# Side-chain preferences of a minibinder against the ribonuclease VapC

Target, bacterial ribonuclease VapC: MGLKYLLDTNILSEPVKPTPNEKVIAKLGQHAGEYVTASTVWHELLYGIRRMDDSKRKASLAMYLEALSHSGLGILPYDKNSAAWLAKERARLSKQGTAVALADGEIASVAYSNNLVLVTRNIKDFASFDGIRIENWFE

Starting minibinder, 94 residues: MSSDEEAILDVLEIMIYKGSAKLDAPFVSKDTKKIFKKVYEIFEAYVEAGDYDKILEEIKEYARKNKKKIEKSFNNSKIPFVKAILLFILKLIQ

The site on VapC comprised a helical face bearing S60, M63, Y64 and A67, a second helix bearing I25, L28 and G29, and loops contributing P15, V16, Y35 and L73. The binder covered this largely nonpolar surface with helices 1 and 4, joined by its loop residues F27 and I79.

All structures were modelled and all effects on binding scored computationally; neither was measured. Each candidate carried one mutation of the binder and was compared with the baseline, the best design up to that point.

## P80I

P80I left predicted binding about the same. At the start of helix 4, proline had rested against target Y35 and L73; isoleucine kept Y35 and met L68 and S71 in place of L73. Neither this exchange nor new contacts from binder D10, K22 and F27 brought a net advantage, and the starting design remained the baseline.

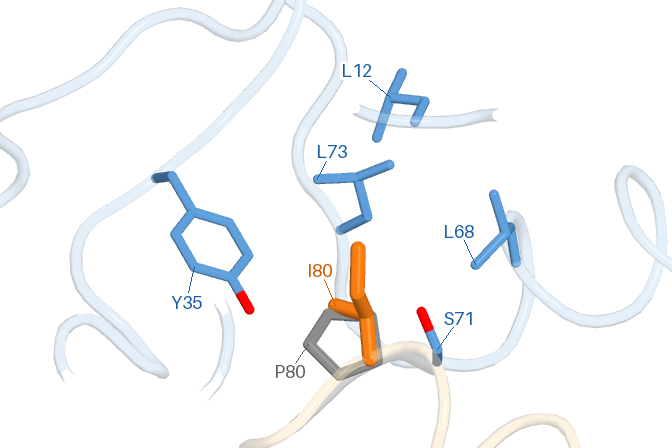
P80I with target L12, Y35, L68, S71 and L73, showing the old side chain in gray, the new one in orange and target residues in blue. The close-ups each come from a single predicted structure, whose polar contacts are dashed; the description keeps to bonds found in a majority of the models.

## F81T

The F81T candidate was a far poorer predicted binder. From helix 4, phenylalanine had spanned target P15, I25 and L28, whereas threonine reached only P15. A small, polar side chain probably left much of this hydrophobic patch uncovered.

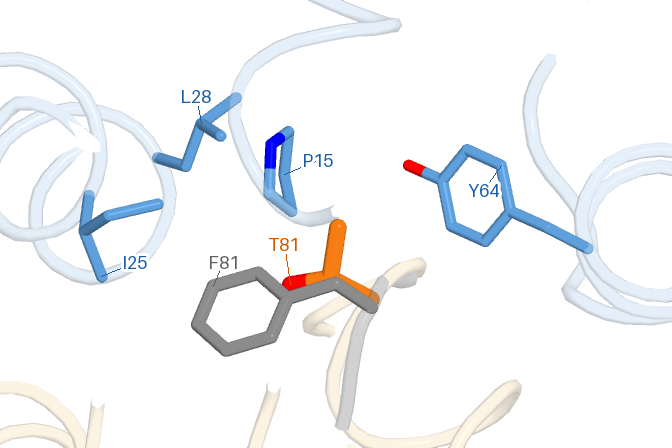
F81T with target P15, I25, L28 and Y64.

## S3E

S3E was computed to be neutral. Neither serine nor glutamate at this early position in helix 1 engaged the target consistently. Binder I14 lost its contact with target K17, at no evident cost.

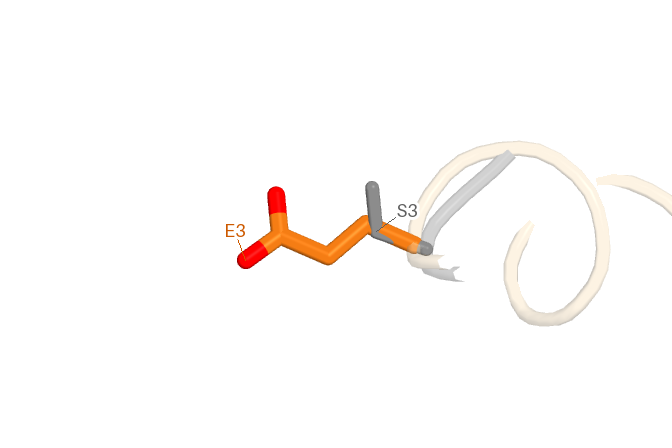
S3E, with no target residue near enough to be drawn.

## E6Y

With E6Y, the prediction was essentially unchanged. The glutamate in helix 1 had only grazed target K56, while tyrosine lay against that lysine and formed a hydrogen bond to it. Such a peripheral bond may be worth little because water competes for both partners.

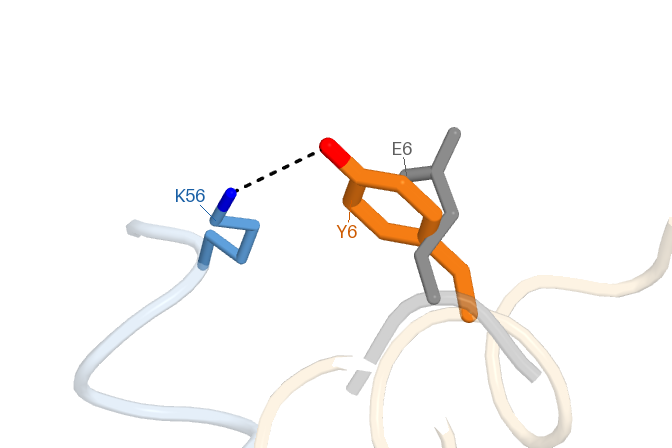
E6Y beside target K56.

## F81I

F81I came out far behind in the prediction. Like threonine, isoleucine retained target P15 but lost I25 and L28. Since isoleucine is nonpolar, hydrophobicity alone appeared insufficient, and both results pointed to a need for the reach and broad face of the phenyl ring.

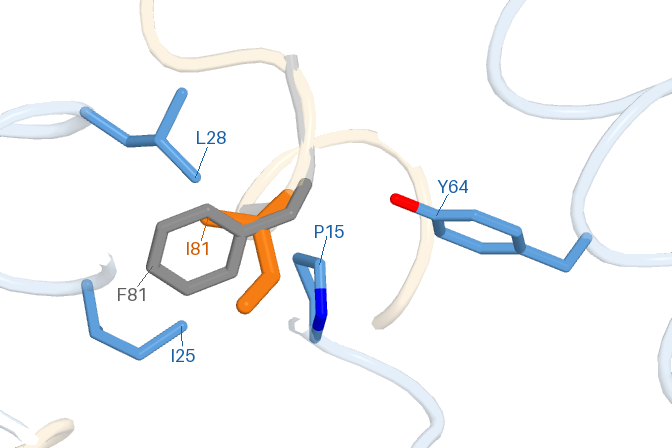
F81I with target P15, I25, L28 and Y64.

## A84M

A84M was computed to be strongly unfavorable. Alanine in helix 4 had sat against target Y64 and A67. Methionine kept both and added L68, and a salt bridge appeared between binder E6 and target K56. These contacts did not explain the loss, although a longer side chain may have crowded the closely apposed helices.

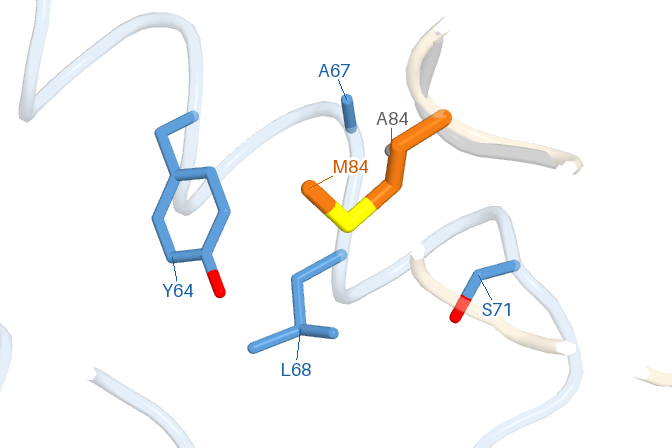
A84M among target Y64, A67, L68 and S71.

## A84Y

The A84Y candidate was far inferior by the score. The complex could not be modelled reliably, so no contacts could be assigned to the tyrosine. Together with the methionine result, this suggested that the space beside target Y64 and A67 admitted only a small residue.

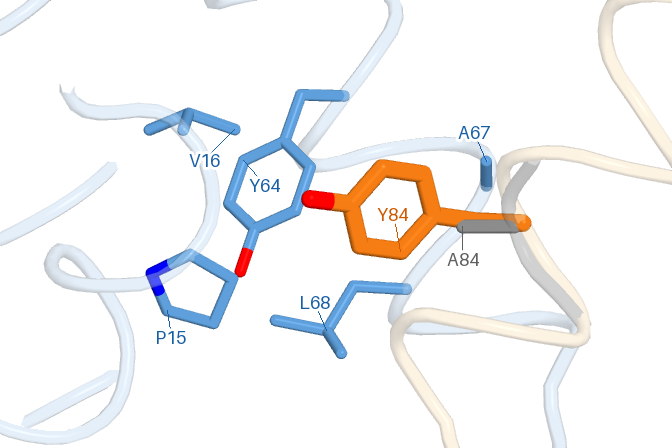
A84Y with target P15, V16, Y64, A67 and L68.

## P80L

P80L finished level with the baseline in the prediction. Leucine preserved the proline's contacts with target Y35 and L73 and extended to S71 and G72. As proline, isoleucine and leucine fared alike, this position seemed to accept varied nonpolar shapes without rewarding extra bulk.

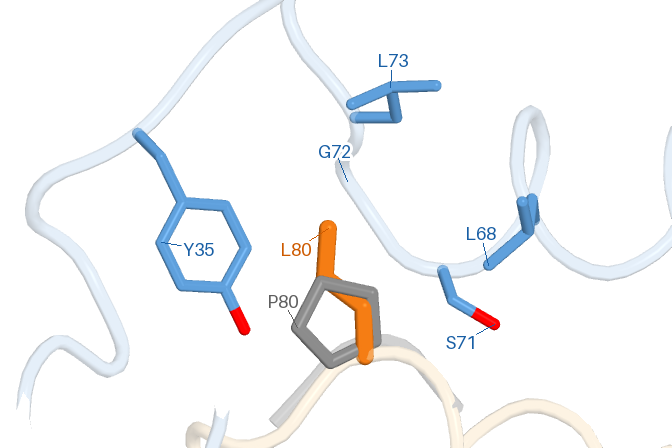
P80L with target Y35, L68, S71, G72 and L73.

## I14W

I14W was expected to reduce affinity. Isoleucine in helix 1 had lain against target V16 and K17; tryptophan met P18 and R57 instead, while binder D10 picked up target K56. The large indole may have fitted the original niche poorly, and its new partners apparently did not compensate.

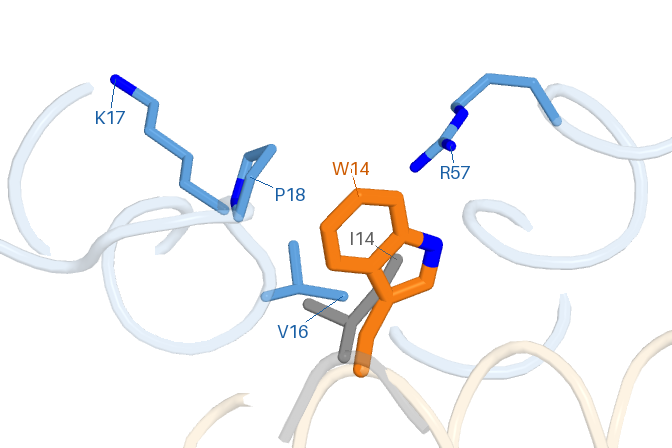
I14W with target V16, K17, P18 and R57.

## K72N

The score was indifferent to K72N. This position lay in helix 3, where neither lysine nor asparagine made lasting contact with VapC, consistent with the charge being dispensable. The starting design was still the baseline.

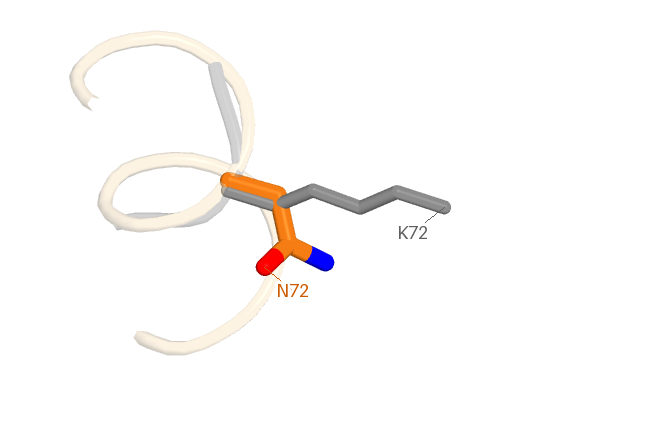
K72N, with no target residue within drawing distance.

## L87W

L87W came out ahead in the prediction and became the new baseline. Leucine in helix 4 had touched only target A67, whereas tryptophan covered E66 and H70 as well. The broad indole probably buried more of the target helix, lying against the histidine ring and the aliphatic part of the glutamate.

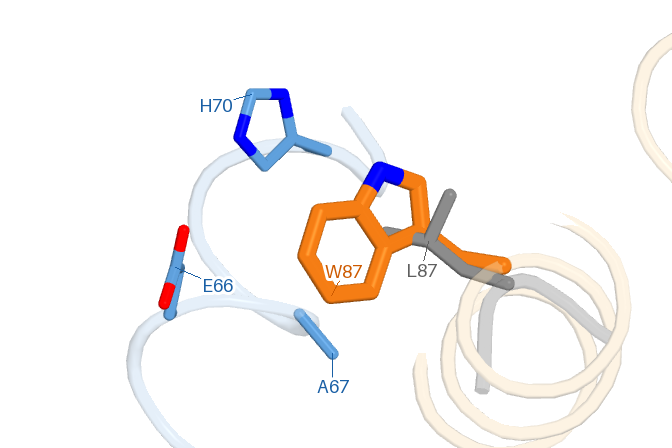
L87W with target E66, A67 and H70.

## W87K

W87K gave a far poorer predicted binder than the new baseline, so tryptophan was retained. Lysine held none of the contacts with target E66, A67 and H70, despite a charge complementary to E66. Binder P80 also lost target L73, while binder A7 regained a backbone hydrogen bond to target S60. Position 87 therefore seemed to depend on nonpolar surface more than on charge.

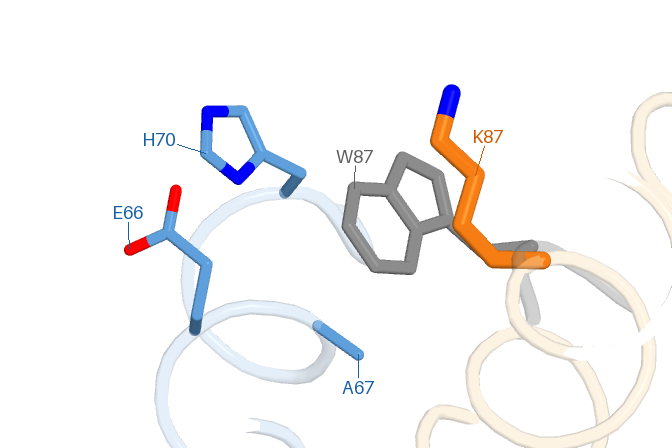
W87K with target E66, A67 and H70.

## I8F

I8F was computed to be unfavorable. Both isoleucine and phenylalanine in helix 1 leaned on target M63, so the contacts offered no explanation. The ring found no additional partner and may simply have been harder to accommodate.

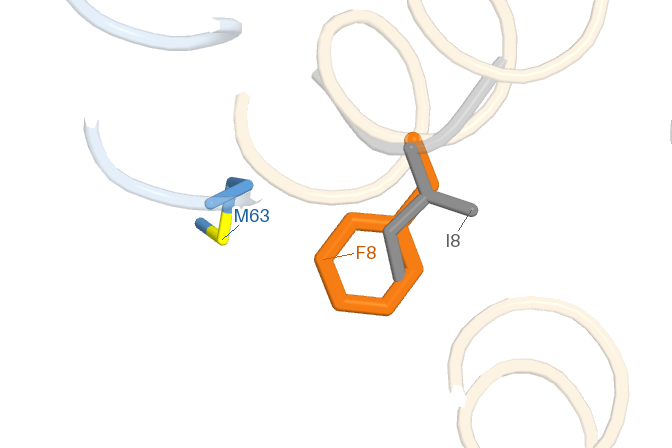
I8F beside target M63.

## F88L

F88L was expected to enhance affinity and was carried forward with L87W. Phenylalanine in helix 4 had contacted target M63, Y64 and A67, and leucine gave up Y64. That tyrosine was now met by binder V11, while binder K91 settled against target M63 and formed a salt bridge with target E66. A smaller, nonaromatic side chain plausibly let the surrounding surfaces fit more closely.

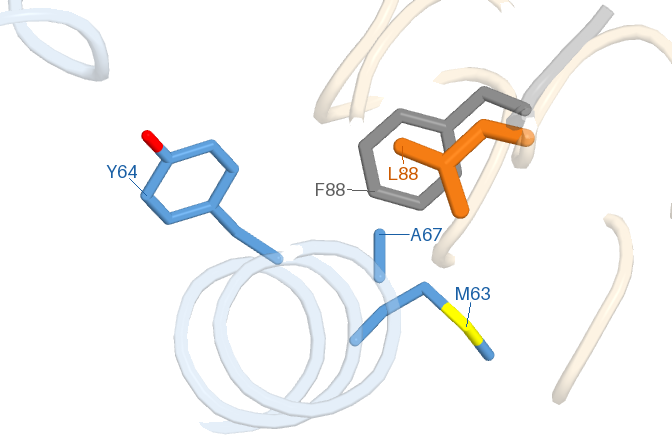
F88L with target M63, Y64 and A67.

## L88M

L88M scored on a par with the baseline, and leucine stayed. Methionine touched the same target residues, M63 and A67, but the salt bridge from binder K91 to target E66 disappeared. Its loss without penalty suggested that the advantage of leucine over phenylalanine owed more to steric fit than to this ion pair.

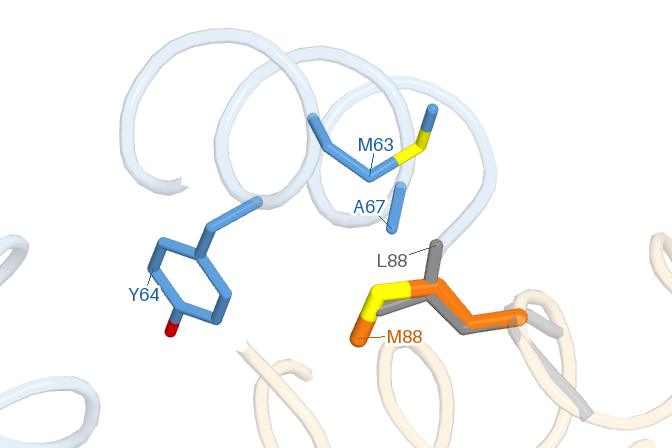
L88M with target M63, Y64 and A67.

## F27Y

No appreciable change in predicted affinity followed F27Y. The loop phenylalanine had rested on target I25 and G29; tyrosine lay against A26 and G29 and formed a hydrogen bond to the backbone of I25. That bond may only have repaid the cost of removing water from the hydroxyl, and the mutation was not kept.

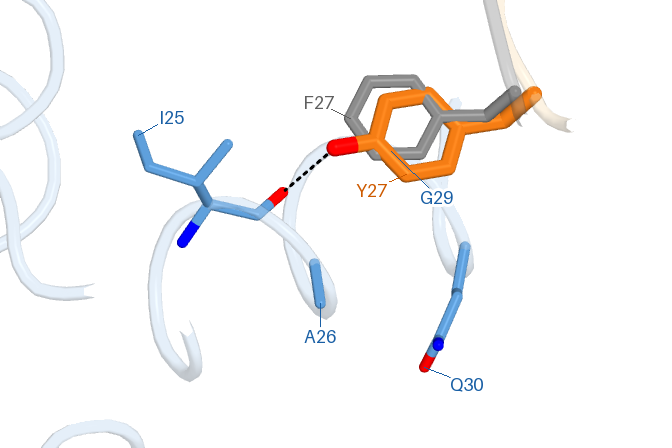
F27Y with target I25, A26, G29 and Q30.

## M15L

M15L was neither superior nor inferior by the score, and methionine remained. Leucine in helix 1 reproduced its contacts with target P15, V16 and Y64, suggesting that either medium-sized hydrophobic residue could serve. Nearby, binder V11 gained target M63, while binder I14 and A84 lost target P18 and Y64, respectively.

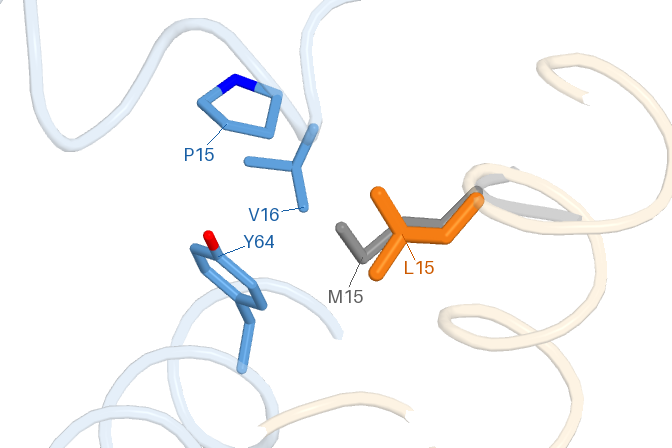
M15L with target P15, V16 and Y64.

## K78N

The K78N candidate was a comparable predicted binder and did not replace the baseline. The loop lysine had merely brushed target A32 and G33. Asparagine made firmer contact with A32, but binder I79 lost target G29, so small changes at the rim may have cancelled.

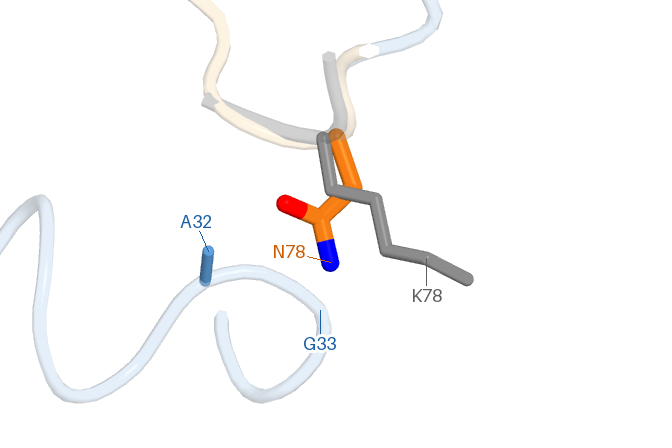
K78N beside target A32 and G33.

## L87W/F88L and the preferences of the site

The best design in the series carried L87W/F88L. It was a far better predicted binder than the starting design, and its interface was modelled with confidence.

Final sequence: MSSDEEAILDVLEIMIYKGSAKLDAPFVSKDTKKIFKKVYEIFEAYVEAGDYDKILEEIKEYARKNKKKIEKSFNNSKIPFVKAILWLILKLIQ

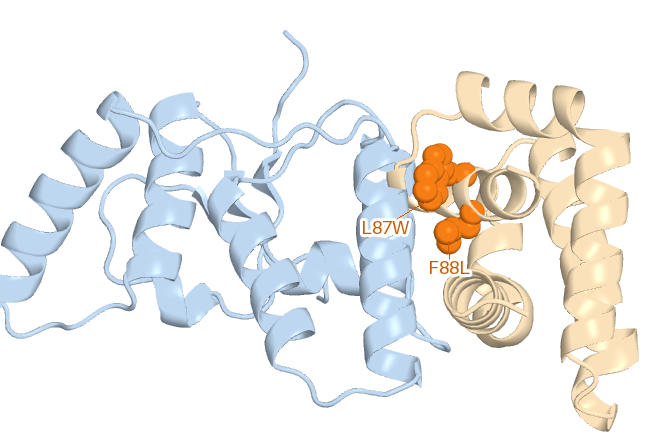
The whole complex, with VapC in pale blue, the binder in pale orange and the side chains changed by L87W/F88L as orange spheres.

The predictions favored a hydrophobic helix 4 with side chains sized to each part of the site. This meant phenylalanine at binder position 81 to span target P15, I25 and L28, alanine at 84 against target Y64 and A67, tryptophan at 87 across target E66, A67 and H70, and leucine or methionine at 88 beside target M63 and A67. On helix 1, they favored isoleucine at 8 and 14 and accepted methionine or leucine at 15.

The same predictions argued against shortening the side chain at binder position 81, enlarging it at 84, placing lysine at 87, or using the aromatic residues tried at 8, 14 and 88. Position 80 tolerated several nonpolar residues, and neither peripheral hydrogen bonds nor charge changes away from the interface offered a computed advantage. Overall, they favored close nonpolar fit, with large rings only where the target appeared to have room for them.